The target was a DUF4296 domain-containing protein from Catalinimonas alkaloidigena, or possibly one domain of it. Its site is a mostly helical surface, with aromatic and aliphatic side chains set among polar ones.

Target sequence: MWLGSCTPETDIQSGVPPEGLIDQQTMVDILIDIHLAEARANQLNIPPDSAAWYYRYQQEQILQDYGLDSARFRESYNYYLQNVPLIDEIYGALVDSLSAREARNQAVQRVPSLDSIRNAK

Starting minibinder, 77 residues: QESEGDSPEEVAAKVAALEAALEEAEKEPGVLSELNRTFVKSIIRRGKKGKVGAAVIEAAEKQVEELIRKHEALVNQ

All structures and outcomes here were computed, and none was measured at the bench.

The starting binder, the first lead, docked mainly through helix 2. Its Leu35 lay against target Phe73 and Tyr77, Phe39 sat among target His35, Tyr91, Leu94 and Leu98, and Thr38 hydrogen-bonded to target Tyr77. Mutations below always refer to the binder.

## Design 1

In this model, Leu67 to Met, Lys70 to Asn and Leu74 to Val left the binder no better or worse at binding. Positions 67 and 70, on helix 3, lost faint contacts with target Tyr55, Ala41 and Asn42. The smaller Val74 still reached target Pro48, so little of substance seemed to change.

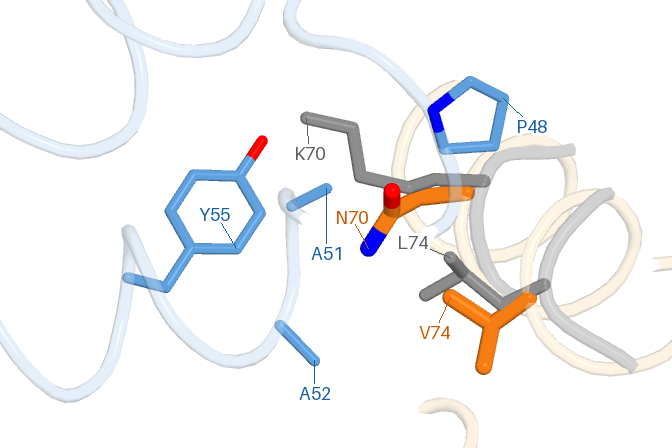
Lys70 to Asn and Leu74 to Val near target Pro48 and Tyr55, the old binder overlaid on the new pose, with old side chains gray, new ones orange and target residues blue. Here and below, any dashes link polar atoms that lie close in one sampled model; some don't hold up in repeat predictions, and the text doesn't count them.

## Design 2

Asn36 to Gln, Gln63 to Lys and Glu66 to Lys made predicted binding weaker. The original residues only grazed the target, Asn36 at Glu38 and the helix 3 pair around Asn42. The variant could not be placed reliably, and those light contacts did not explain the loss.

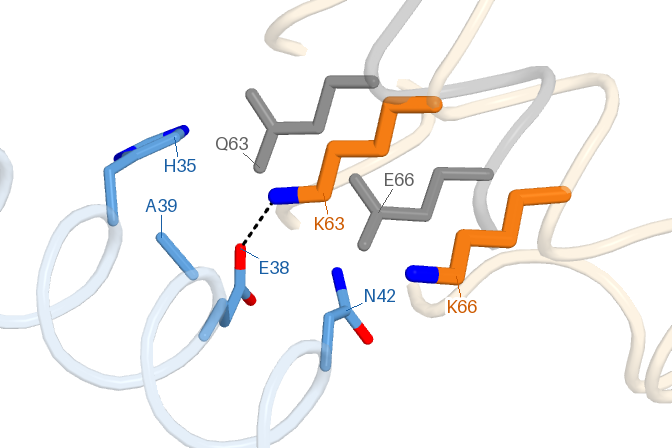
Gln63 to Lys and Glu66 to Lys beside target His35, Glu38, Ala39 and Asn42.

## Design 3

For this binder, Phe39 to Tyr, Gln63 to Glu and Lys70 to Gln were predicted to be binding-neutral. Tyr39 kept target His35, Tyr91 and Leu94 and exchanged Leu98 for Val95, suggesting room for a ring hydroxyl in this pose. Positions 63 and 70 stayed marginal.

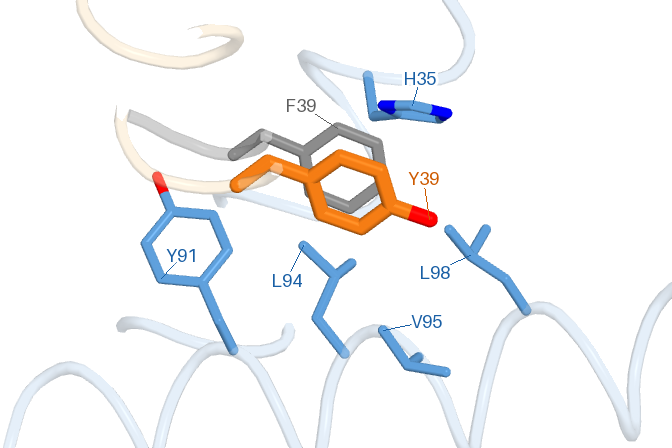
Phe39 to Tyr among target His35, Tyr91, Leu94, Val95 and Leu98.

## Design 4

With Phe39 to Ala, Ser42 to His and Ile43 to Thr, modelled engagement of the target waned. These helix 2 positions had faced target Tyr91 and its neighbours through Val95 and Leu98. No dependable pose emerged. Alanine and threonine may have offered too little nonpolar surface, or histidine may have crowded Tyr91.

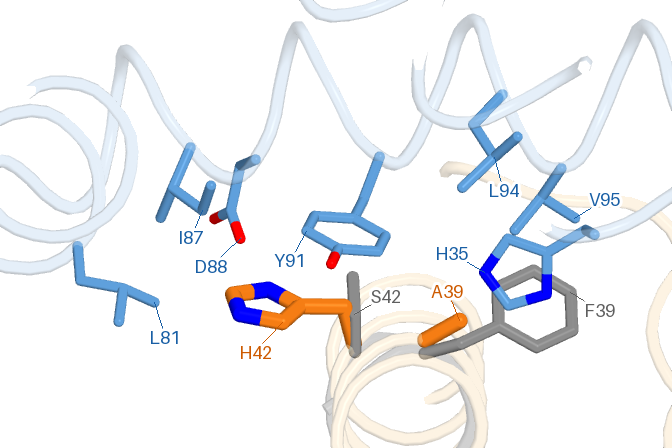
Phe39 to Ala and Ser42 to His near target His35, Asp88, Tyr91 and Leu94.

## Design 5

With Glu66 to Gln included, the binder was expected to track the current lead closely. Both side chains merely brushed target Asn42, so the charge seemed unimportant. Binder Val56 gained a contact with target Glu102, without evident benefit.

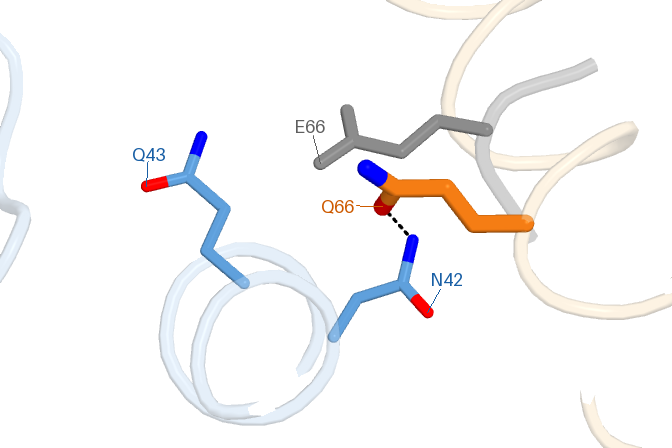
Glu66 to Gln beside target Asn42 and Gln43.

## Design 6

In this model, Leu35 to Tyr, Phe39 to Asp and Lys49 to Pro left the binder worse at binding, and its placement became uncertain. Leu35 and Phe39 had supplied nonpolar packing, whereas Lys49 had no lasting contact. Burying aspartate near target Leu94 would be costly, and proline could disturb helix 2, but neither effect was isolated.

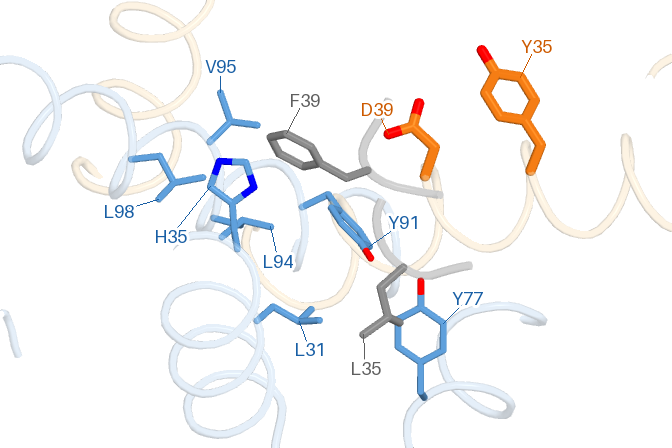
Leu35 to Tyr and Phe39 to Asp, overlaid on the earlier pose, near target Leu31, Tyr77, Tyr91 and Leu94.

## Design 7

Leu67 to Ile, His71 to Tyr and Leu74 to Arg weakened predicted binding. Of these helix 3 residues, only Leu74 had rested firmly on the target, at Pro48. Arginine might suit that nonpolar contact less than leucine or valine, though the docking was too uncertain to tell.

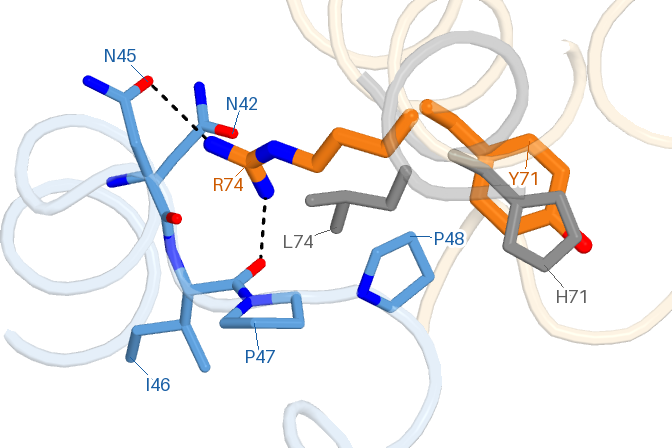
Leu74 to Arg and His71 to Tyr near target Asn42, Asn45, Ile46 and Pro48.

## Design 8

For this binder, Ser33 to Ala, Ala59 to His and Leu74 to Ile hindered modelled binding, leaving no trustworthy pose. Loop residue Ser33 and helix 3 residue Ala59 had made no persistent contact, and isoleucine was a conservative replacement against target Pro48. The contacts offered no clear explanation.

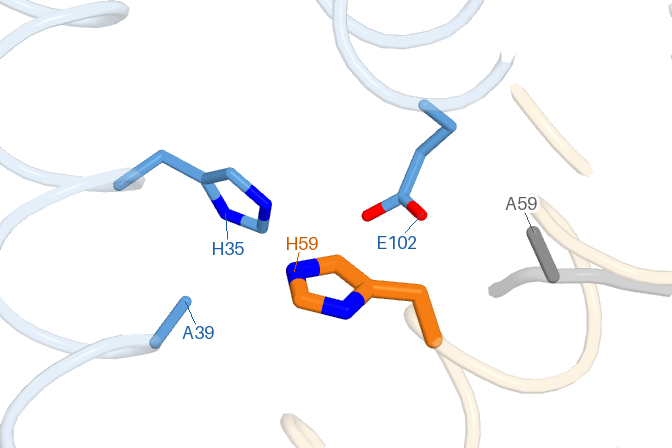
Ala59 to His with target His35, Ala39 and Glu102.

## Design 9

With Leu35 to Lys, Phe39 to His and Arg46 to Gln, predicted engagement fell. The binder no longer settled into a reliable position. Arg46 had lain against target Gly92, but the likelier cost was making both hydrophobic residues polar where they faced target Phe73, Tyr77 and Tyr91.

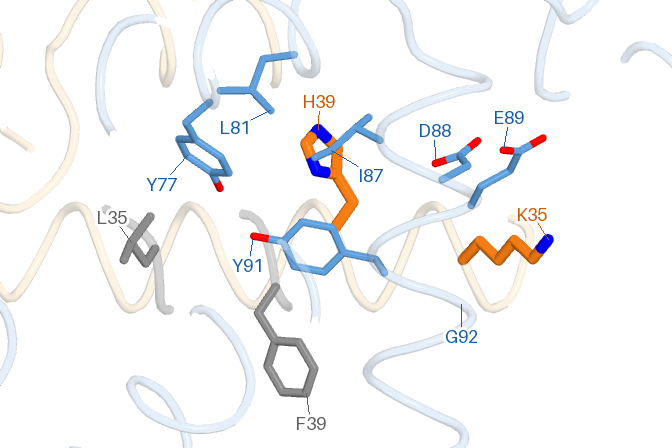
Phe39 to His and Leu35 to Lys near target Tyr77, Asp88, Tyr91 and Gly92.

## Design 10

Carrying Leu35 to Gln alone, the binder was expected to keep pace with the current lead, still the starting sequence. Gln35 retained target Tyr77 and let go of Phe73. An uncharged polar residue was thus tolerated, suggesting that leucine had drawn little from Phe73.

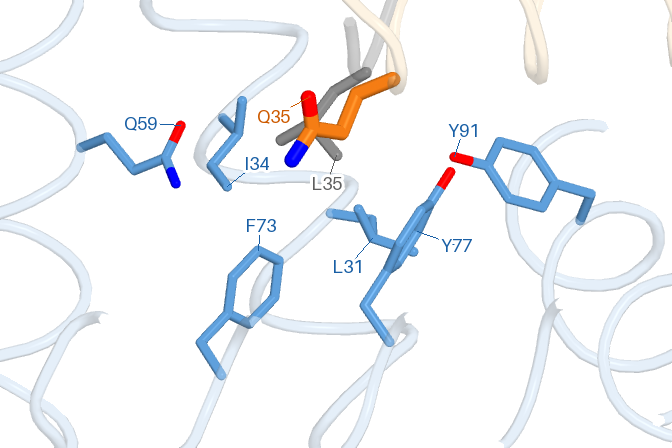
Leu35 to Gln near target Leu31, Ile34, Phe73 and Tyr77.

## Design 11

In this model, Phe39 to Met left the binder far better at binding, and the variant became the current lead. Met39 kept target His35 and Tyr91 and took up Val95 in place of Leu94 and Leu98. Binder Ser42 gained a hydrogen bond to target Asp88 and Arg45 reached target Val84, while the contacts of Leu35 with target Phe73 and Arg46 with target Gly92 lapsed. Flexible, nonpolar methionine probably let helix 2 seat better than a rigid ring had.

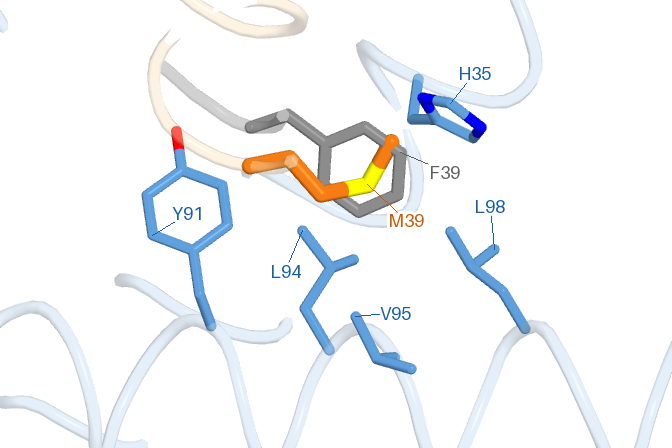
Phe39 to Met among target His35, Tyr91, Leu94, Val95 and Leu98.

## Design 12

Glu4 to Pro, Leu35 to Phe and Gln63 to Glu made predicted binding stronger, and all were carried forward in the current lead. Leu35 had by now been lying against target Leu31, Ile34 and Tyr77, with a backbone hydrogen bond to Tyr91. Phe35 lacked that bond but kept the packing and extended it to target Gln59 and Phe73. Neither Pro4, in a loop, nor Glu63 held a target contact. Fuller occupation of this hydrophobic pocket was the likeliest cause, though it was not tested alone.

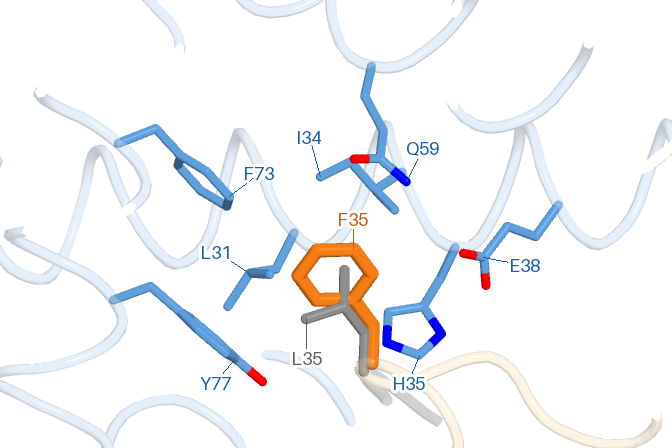
Leu35 to Phe among target Leu31, Ile34, Gln59, Phe73 and Tyr77.

## Design 13

For this binder, Lys49 to Ser, Ala54 to Val and Ala59 to Ser were computed to be binding-neutral. These helix 2 and 3 positions stayed clear of the target before and after. A new contact between binder Val56 and target Val95 made no apparent difference.

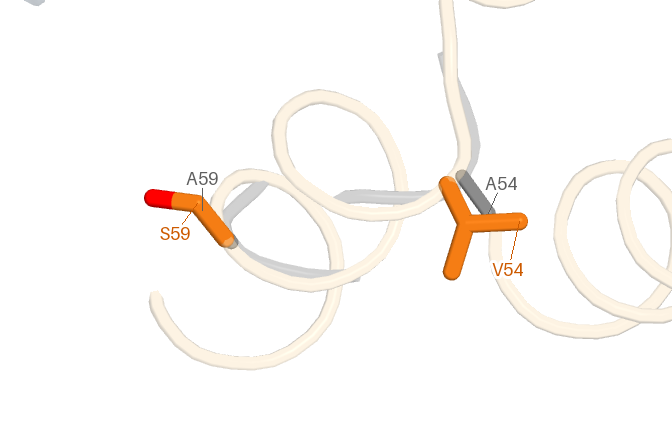
Ala59 to Ser and Ala54 to Val, with no target residue near enough to draw.

## Design 14

With Phe35 to Val, Arg46 to His and Val56 to Asn, modelled engagement dropped sharply. Val35 held target Leu31 and Ile34 but fell short of Gln59, Phe73 and Tyr77. His46 stayed against target Asp88 and hydrogen-bonded to its backbone, though without arginine's full charge. Position 56 still skimmed target Val95 and Ser99, and Met39 picked up target Leu94. The underfilled pocket at 35 seemed the main suspect.

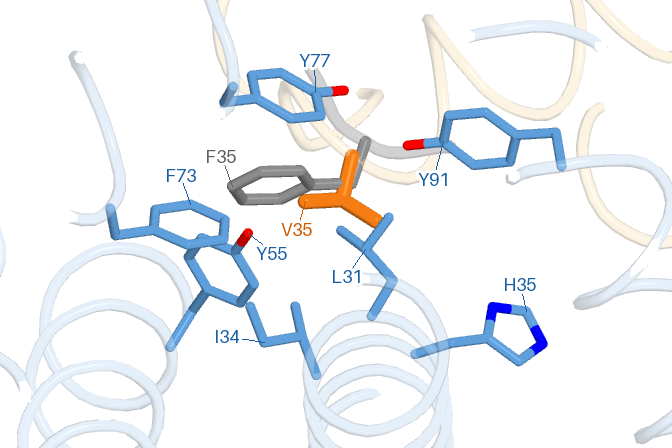
Phe35 to Val near target Leu31, Ile34, Phe73 and Tyr77.

## Design 15

With Glu2 to Val in place, the binder was expected to match the current lead. Neither residue at this N-terminal loop position engaged the target, consistent with the unchanged result.

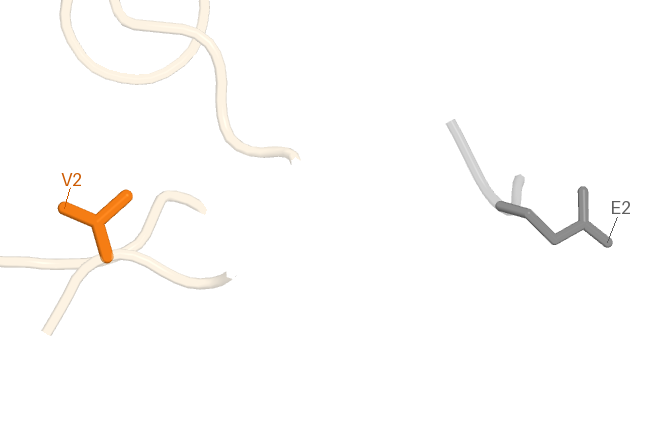
Glu2 to Val, the old binder overlaid on the new pose, with no target residue in range.

## Design 16

In this model, Pro4 to Glu, Asn36 to Ile and Met39 to Tyr left the binder far worse at binding. Position 4 remained out of contact. Ile36 leaned on target Glu38 but could not replace Asn36's hydrogen bond to target His35, and Tyr39 traded target Val95 for Leu94. The pose shifted, parting binder Arg46 from target Asp88 and Leu74 from target Asn45. Tyrosine had matched phenylalanine in Design 3, so restoring a ring plausibly undid methionine's gain, perhaps compounded by the lost hydrogen bond.

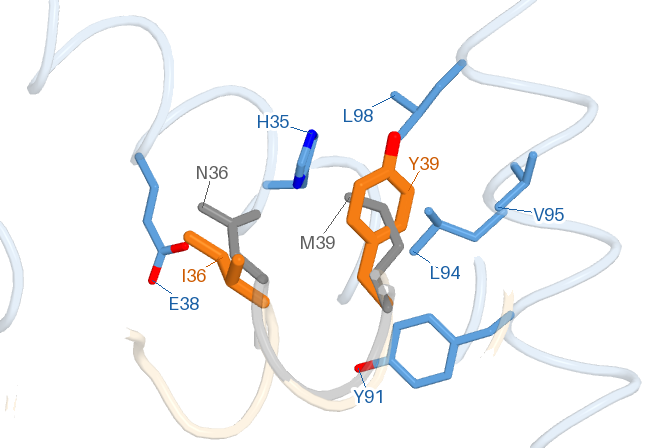
Met39 to Tyr and Asn36 to Ile near target His35, Glu38, Tyr91 and Leu94.

## The resulting binder

Design 12 was the best overall, combining Glu4 to Pro, Leu35 to Phe, Phe39 to Met and Gln63 to Glu. It was predicted to bind far better than the start, with a confidently modelled interface.

Final sequence: QESPGDSPEEVAAKVAALEAALEEAEKEPGVLSEFNRTMVKSIIRRGKKGKVGAAVIEAAEKEVEELIRKHEALVNQ

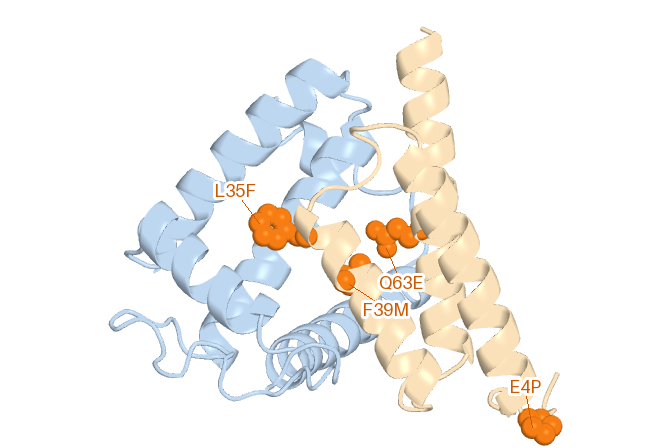
The whole final complex, with the target pale blue, the binder pale orange and side chains that differ from the start as orange spheres.

## What the target wants

The predictions favored an interface carried by binder helix 2. The clearest preference was for flexible, nonpolar methionine at 39, against target His35, Tyr91 and Val95. Less directly, they favored phenylalanine at 35, filling the pocket of target Leu31, Ile34, Gln59, Phe73 and Tyr77.

Polar residues framed this core, although none was tested alone. Binder Ser33, Asn36, Thr38 and Ser42 hydrogen-bonded to target Glu38, His35, Tyr77 and Asp88, respectively. Binder Glu34 formed a salt bridge with target Arg74, and Arg45 formed another with target Asp88, beside Arg46. Aliphatic residues completed the fit: Ile43 on target Val95, Leu67 on target Asn42, and Leu74 on target Asn45 and Pro48.

The predictions argued against a ring at 39 when methionine could be used. On evidence from combined mutations only, they also discouraged alanine or aspartate at 39, valine or lysine at 35, and removing the hydrogen bond at 36. Changes confined to positions clear of the target offered no predicted gain.